# Side-chain swaps in a nanobody against a Halococcus DUF2795 protein

The site on this DUF2795 domain-containing protein from Halococcus posed a mixed chemical problem: leucines and a methionine on its helices lay among charged residues and polar loops. A binder had to cover nonpolar surface while accommodating groups that normally interact with water.

Target sequence: MQEVKLGRIAPVLAELEYPISREAVVDQLGETTVLLADGKVNFGDLIDEANEETFDSHDSLLLETMNLLPRHAVGEPYQSEGEG

Starting nanobody: EVQLVESGGGLVEAGGSLRLSCVASGLTDHIKDMAWFRQVPGQEREFVSHIRVRDGSTYYADSVKGRFTISRDNAKNAMYLQMNELKPDDTAVYYCAASLIELSAIVDPDNWLFWGQGTQVTVSS

Backbone model:
């Protein structure tokens, strides 16, 4: 099982050959774990939620991946210097 | 992909000011968070400041609070760092960073997807 920090996901997705089917993404990266600030998520489970059956480009898969991330990836900032 | 280009670095005497700029291109409609980090050779990148695109809220590291101001121009896809009352300890390469999601762990460089090439700021005494 590979573990990938969130900031490292873009290079991982860049290694795929596009266009690529959702099934092929899951076959190649389905056991990858994405590490989040407050947890982790299996990439295969994440991509199984996608509506698209085919991703035409790195950007399209990256954007869908970011849209599918669990809500906990966007929690409160670690450091706050007061109200923004 | 997102590409980030920093500018505005230079040499300045202690007590002086500089303004850094970061211009974004690619996927710019999808950027949710932007930040400045800085790095001294041989050390890890250090968080400086953060701005959230959605509501314009800002956050600062304690070491720069009150001296630095982050701002953003949505029309130009540009972010700025106004640096006042500069100290020799502010000497570093300053990096612009961007994220396609609203981050919870903003001070950890490993959570940021895109980085610029950096611009050198040198503060002489």

All structures and binding outcomes were computed, and none was tested experimentally. Numbering is sequential along each chain rather than by an antibody scheme. Every swap was in the nanobody, and each variant was built from and compared with the best design so far, called the reference.

## Leu113Gln

Leu113Gln, in CDR3, was predicted to improve binding greatly and entered the reference. Leucine had rested against target Gly7 and Met66. Glutamine kept the Met66 contact, and binder Asp108 gained a salt bridge to target Lys5. A polar tip may have suited this spot better than a branched hydrocarbon.

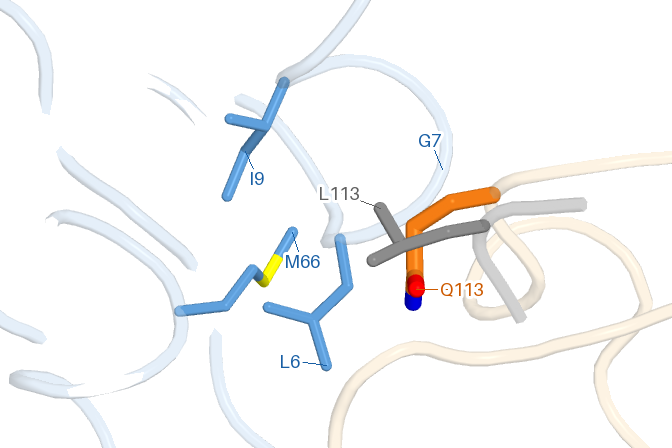
Leu113Gln near target Leu6, Gly7 and Met66, with the old side chain gray, the new one orange and target residues blue. Throughout, dashed lines are the polar contacts of just the one model drawn; the discussion ignores those that don't recur across predictions.

## Leu27Tyr, Leu100Trp, Asp108Met and Asn111Lys

Together, Leu27Tyr, Leu100Trp, Asp108Met and Asn111Lys were predicted to impair binding severely. The leucines had covered target Asp59, Leu62, Leu63 and Met66, but the variant could not be placed reliably. Bulkier rings, or a less acidic CDR3 beside target Lys5, might have been responsible.

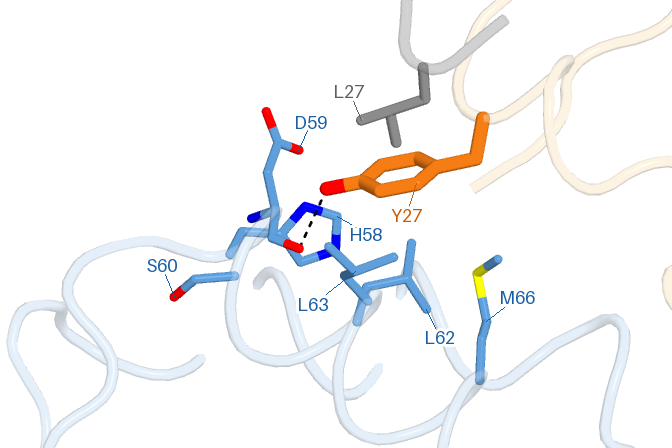
Leu27Tyr with target Asp59, Leu62 and Leu63.

## Arg52Ile

The CDR2 swap Arg52Ile left predicted binding essentially unchanged and was not kept. Neither side chain engaged the target consistently.

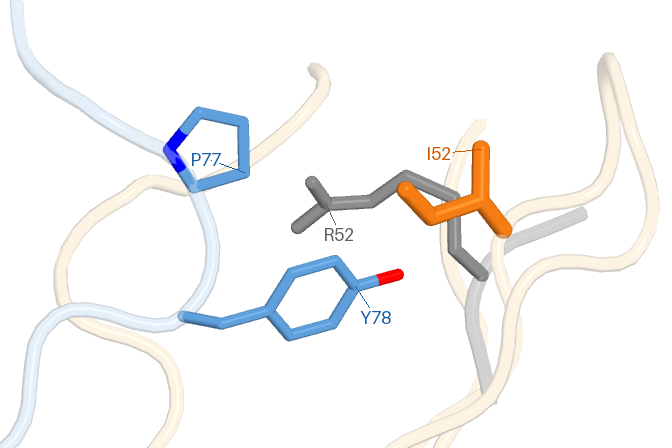
Arg52Ile with target Pro77 and Tyr78.

## Ser104Asp, Ile106Val, Asp108Gln and Asp110Gly

Combining Ser104Asp, Ile106Val, Asp108Gln and Asp110Gly in CDR3 was predicted to impair binding. Both salt bridges to target Lys5 disappeared, although Gly110 kept the backbone hydrogen bond to target Gly7. The nanobody shifted, its Ile101 left target Leu69, and its new Asp104 lay near target Asp38. Poorer charge pairing was a plausible cause.

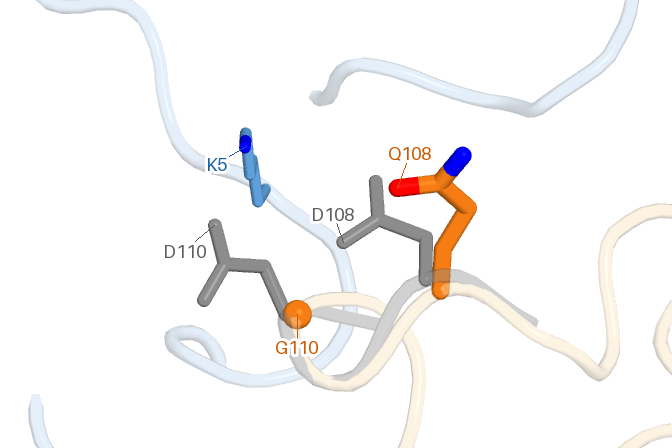
Asp110Gly and Asp108Gln with target Lys5.

## Leu27Gly, Glu102Phe, Leu103Pro and Asp110Asn

A large impairment of binding was predicted for Leu27Gly, Glu102Phe, Leu103Pro and Asp110Asn. The swaps removed the leucine beside target Leu63 and a charge paired with target Lys5, while proline may have distorted CDR3. Without a dependable model of the complex, the cause remained uncertain.

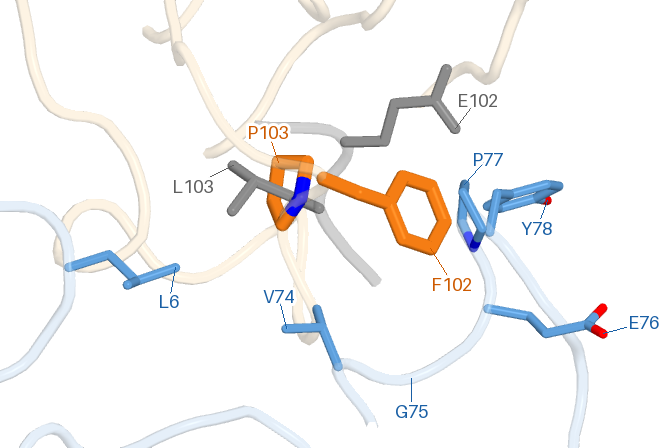
Glu102Phe and Leu103Pro, overlaid on the reference pose, with target Leu6, Pro77 and Tyr78.

## Leu103Tyr and Ser104Gly

The CDR3 pair Leu103Tyr and Ser104Gly was predicted to impair binding. Where leucine had only grazed target Leu6, tyrosine lay against Leu6, Leu36 and Ala37 and hydrogen-bonded to the Ala37 backbone. Position 104 stayed peripheral. Further contacts formed elsewhere, but binder Asp110 lost its salt bridge to target Lys5, which may have outweighed the gains.

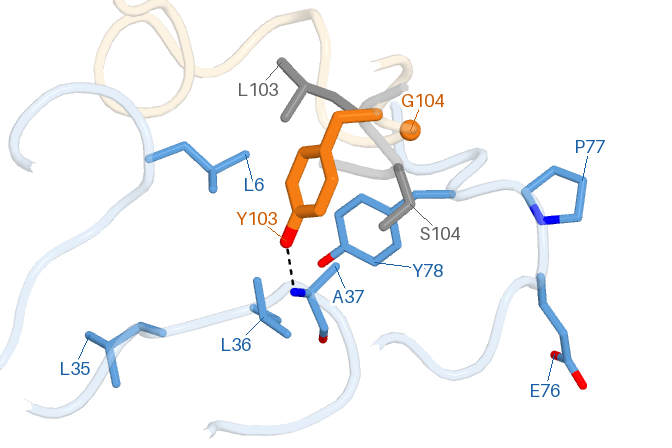
Leu103Tyr and Ser104Gly with target Leu6, Leu36, Ala37 and Tyr78.

## Leu100Tyr

On its own, Leu100Tyr was predicted to impair binding sharply. This CDR3 leucine had nestled against target Leu62 and Met66, whereas tyrosine gave no trustworthy arrangement. Its long, rigid ring probably fitted that nonpolar surface poorly.

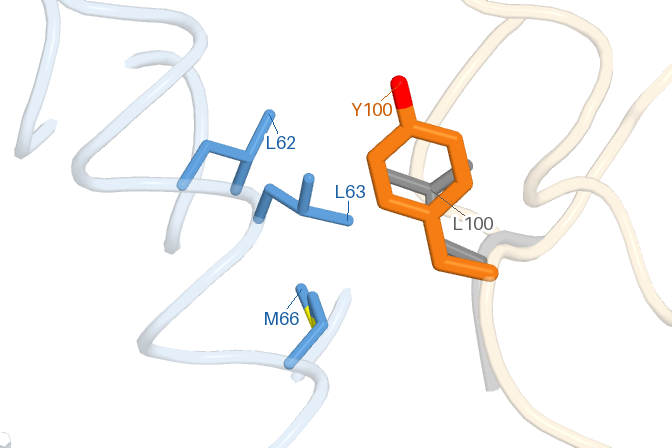
Leu100Tyr with target Leu62, Leu63 and Met66.

## Ile106Val and Asn111Glu

Ile106Val and Asn111Glu, both in CDR3, were predicted to improve binding and were carried forward. Asn111 had skimmed target Lys5, Leu6 and Gly7; in a shifted pose, Glu111 reached target Ala37 and hydrogen-bonded to its backbone. That bond perhaps repaid the loss of binder Asp108's salt bridge and of a faint contact between position 106 and target Tyr78.

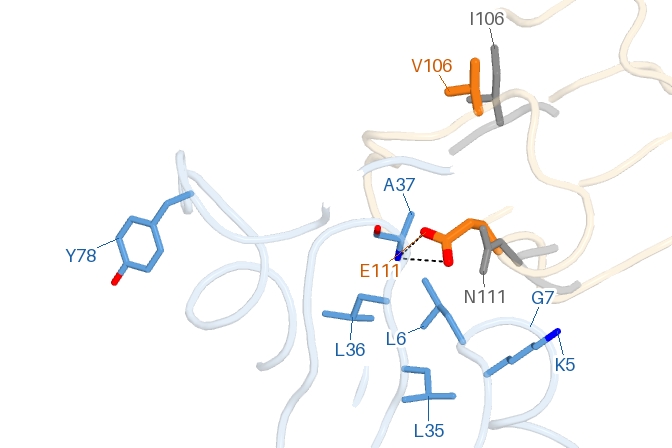
Asn111Glu and Ile106Val with target Lys5, Ala37 and Tyr78.

## Asp29Ser and Glu111Asn

Asp29Ser with the reversal Glu111Asn was predicted to impair binding. The hydrogen bond to target Ala37 vanished as the nanobody moved, and binder Asp108 rejoined target Lys5. Because position 29 in CDR1 made no lasting contact in either form, losing Glu111 was the likelier cause.

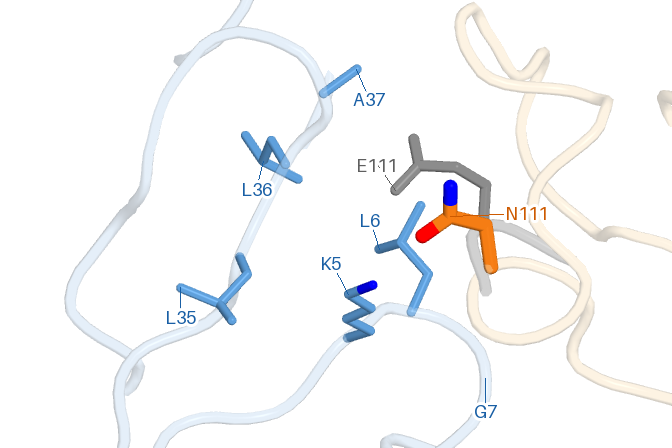
Glu111Asn with target Lys5, Leu36 and Ala37.

## Leu27Tyr

Taken alone, the CDR1 swap Leu27Tyr was predicted to impair binding greatly. Tyrosine preserved the contacts with target Asp59 and Leu63 and added a hydrogen bond to Asp59. However, the pose changed, and binder Glu111 left target Ala37 while binder Asp108 regained target Lys5. Accommodating the ring apparently carried a cost elsewhere.

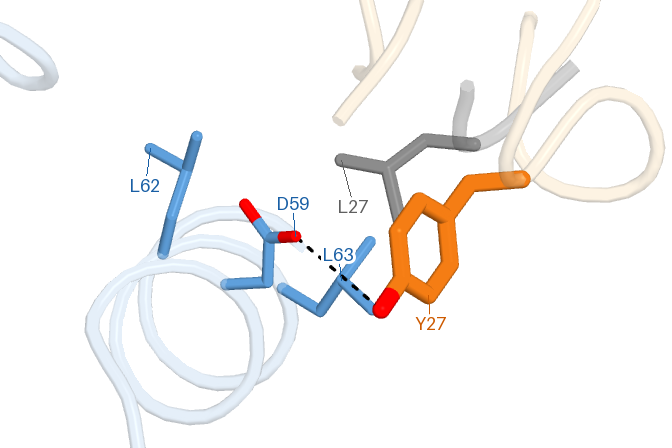
Leu27Tyr beside target Asp59, Leu62 and Leu63.

## Leu27Pro

For Leu27Pro, the prediction was strongly impaired binding. Proline gave up leucine's contacts with target Asp59 and Leu63, presumably for lack of reach. The binder again exchanged its Glu111 hydrogen bond for the Asp108 salt bridge.

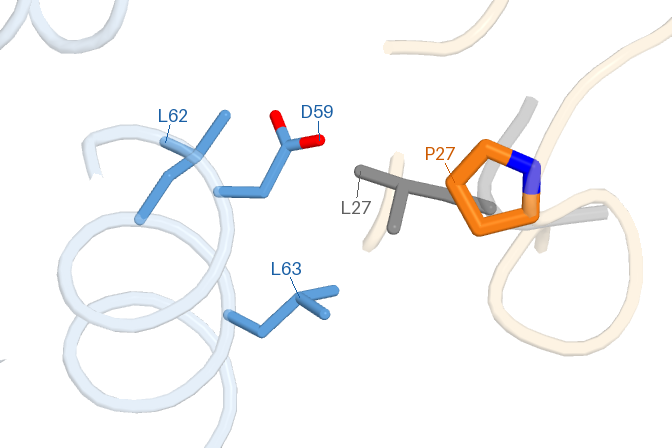
Leu27Pro with target Asp59, Leu62 and Leu63.

## Leu100Phe and Asp110Tyr

Pairing Leu100Phe with Asp110Tyr was predicted to impair binding severely. Phenylalanine touched target Leu63 as well as Leu62 and Met66. Tyr110 stayed against target Lys5 and kept the backbone bond to target Gly7, but could not form a salt bridge. Either swap could have contributed.

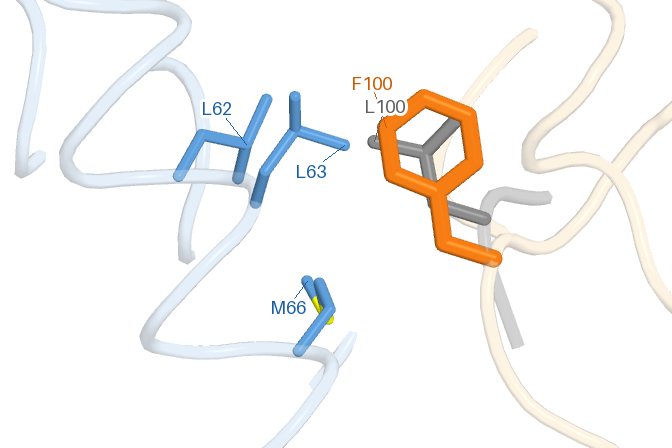
Leu100Phe with target Leu62, Leu63 and Met66.

## Leu100Phe

Leu100Phe by itself was predicted to impair binding greatly, so this swap sufficed for a large loss. The ring again added target Leu63 to leucine's contacts, but the nanobody shifted, recovering its Asp108 salt bridge and parting Glu111 from target Ala37. Shape seemed to matter more here than extra nonpolar contact.

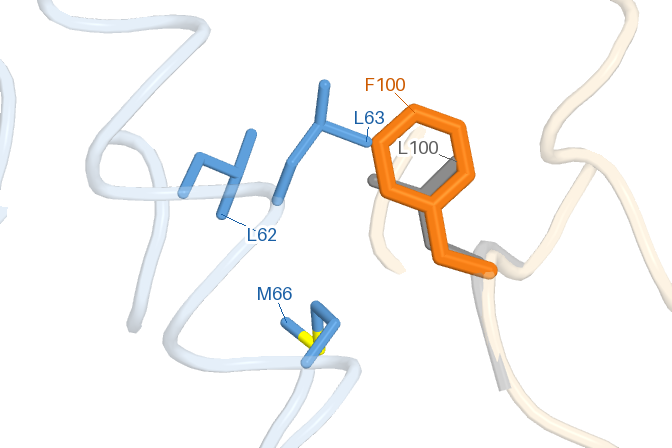
Leu100Phe beside target Leu62, Leu63 and Met66.

## His30Tyr, Arg52Ser, Ile101Thr and Ala105Val

The set His30Tyr, Arg52Ser, Ile101Thr and Ala105Val was predicted to improve binding, giving a new reference. In CDR3, Ile101 had contacted target Leu6, Met66 and Pro70; threonine kept Met66 and hydrogen-bonded to its backbone. Val105 settled against target Ala37, which alanine had only brushed. Tyr30 in CDR1 retained target Leu63, and Ser52 stayed unengaged. The pose also moved, and no single swap could be credited.

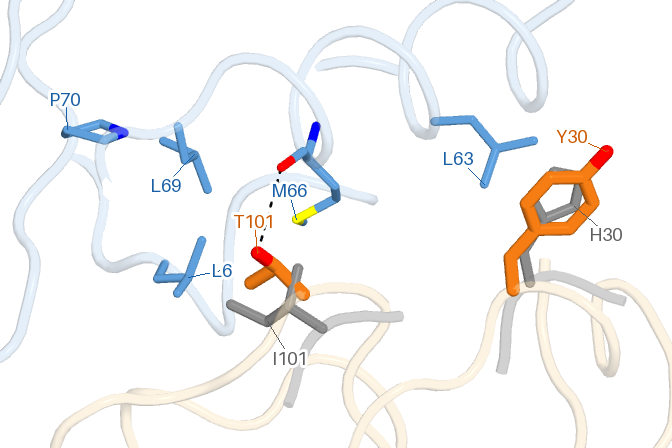
Ile101Thr and His30Tyr with target Leu6, Leu63, Met66 and Pro70.

## Ser104His and Phe114Tyr

Little change in binding was predicted for Ser104His with Phe114Tyr, and neither CDR3 swap was kept. In the reference, Ser104 now hydrogen-bonded to target Asp38, touched target His72 and shared a backbone bond with target Gln79. Histidine held only Asp38 in a shifted pose, while Tyr114 loosened the contact with target Leu62. The contacts did not explain why these losses were tolerated.

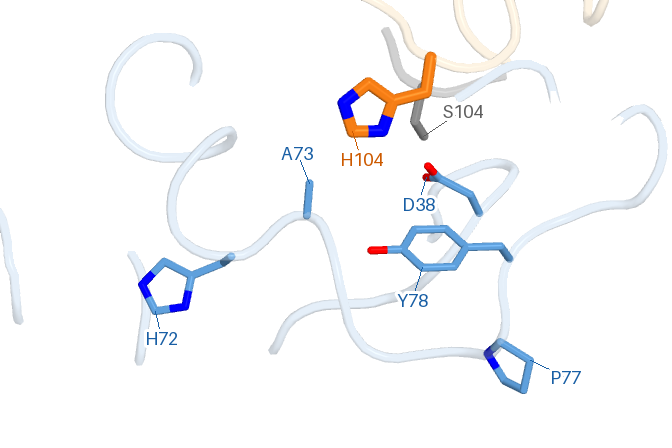
Ser104His with target Asp38 and His72.

## Tyr59Gly, Leu100Met, Ser104Met and Trp112Phe

Tyr59Gly, Leu100Met, Ser104Met and Trp112Phe were jointly predicted to impair binding drastically. The original residues had met target Tyr78, Leu62, Met66 and Asp38, among others, but the variant had no credible placement. Replacing Leu100 was a reasonable suspect, though methionine was never tested there alone.

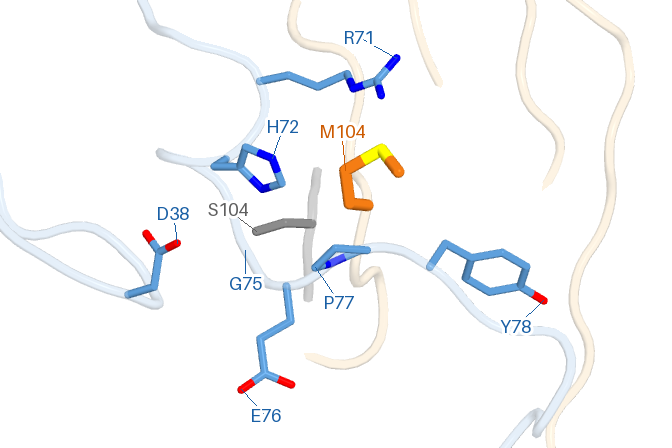
Ser104Met with target Asp38, Arg71 and His72.

## Leu27Met and Gln113Glu

Severely impaired binding was predicted for Leu27Met with Gln113Glu. Leucine had lain against target Asp59 and Leu63, and glutamine against target Met66; the new complex could not be modelled with confidence. Either a more flexible side chain at 27 or a charge beside the target methionine might have been costly.

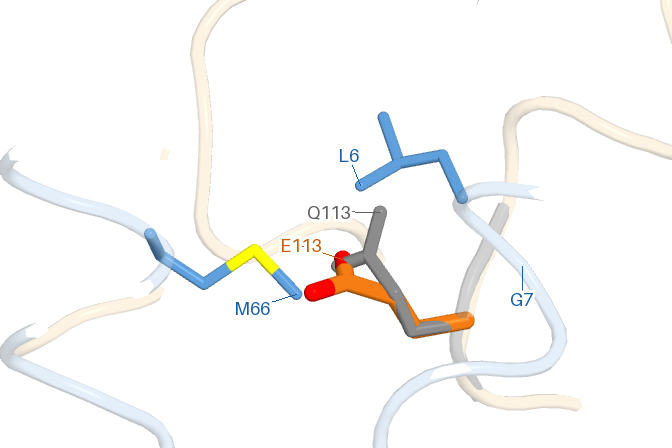
Gln113Glu, overlaid on the reference pose, with target Leu6, Gly7 and Met66.

## Tyr59Ile

Tyr59Ile, in CDR2, was predicted to leave binding about the same and was not adopted. Isoleucine lost tyrosine's hydrogen bond and close contact with target Tyr78, suggesting that these contributed little.

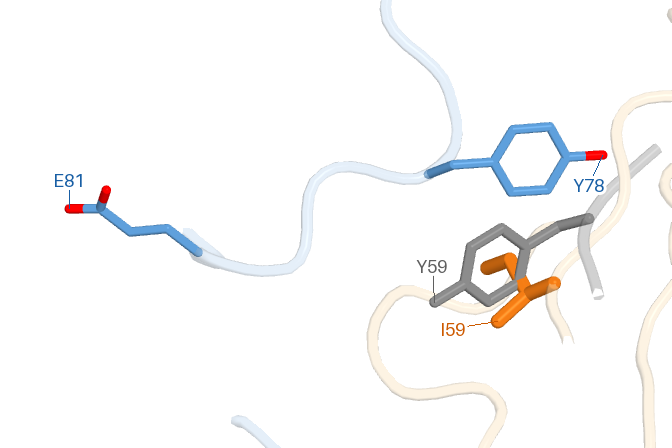
Tyr59Ile with target Tyr78 and Glu81.

## Tyr59His

With Tyr59His, predicted binding hardly moved, and the reference stood. Histidine, although aromatic and polar, also failed to hold target Tyr78, again suggesting a dispensable contact.

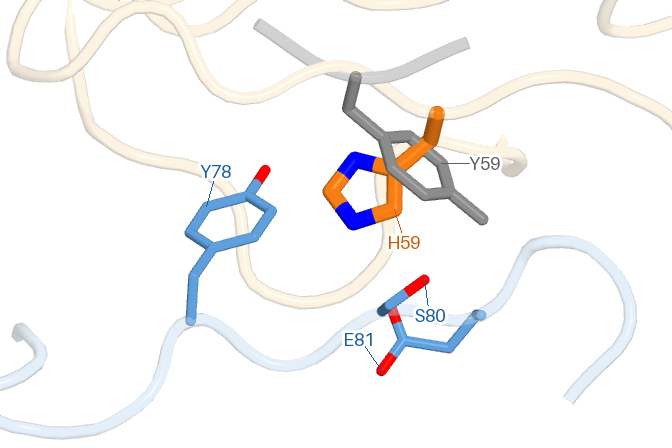
Tyr59His with target Tyr78, Ser80 and Glu81.

## The final design and the target's preferences

The best design carried His30Tyr, Arg52Ser, Ile101Thr, Ala105Val, Ile106Val, Asn111Glu and Leu113Gln. Together these were predicted to improve binding greatly over the start, with a confidently modelled interface.

Final nanobody: EVQLVESGGGLVEAGGSLRLSCVASGLTDYIKDMAWFRQVPGQEREFVSHISVRDGSTYYADSVKGRFTISRDNAKNAMYLQMNELKPDDTAVYYCAASLTELSVVVDPDEWQFWGQGTQVTVSS

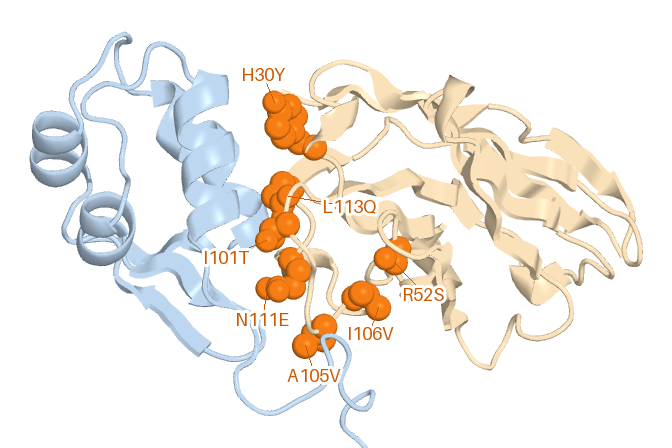
The final complex, with the target pale blue, the binder pale orange and side chains that differ from the start as orange spheres.

The predictions favored leucines at binder positions 27 and 100, covering target Leu62, Leu63 and Met66, with neutral, polar Gln113 alongside. They also favored designs with Asp110 engaging target Lys5 and Gly7, and Glu111 reaching the backbone of target Ala37. A small hydrogen-bonding residue at 101 and valine at 105 were supported only as part of a group, while positions 52 and 59 tolerated change.

The predictions argued against aromatic rings at binder positions 27 and 100, proline at 27 and, less directly, loss of the charge at 110. Added local contacts were not favored when they came at the expense of the Asp110 salt bridge or the Glu111 hydrogen bond.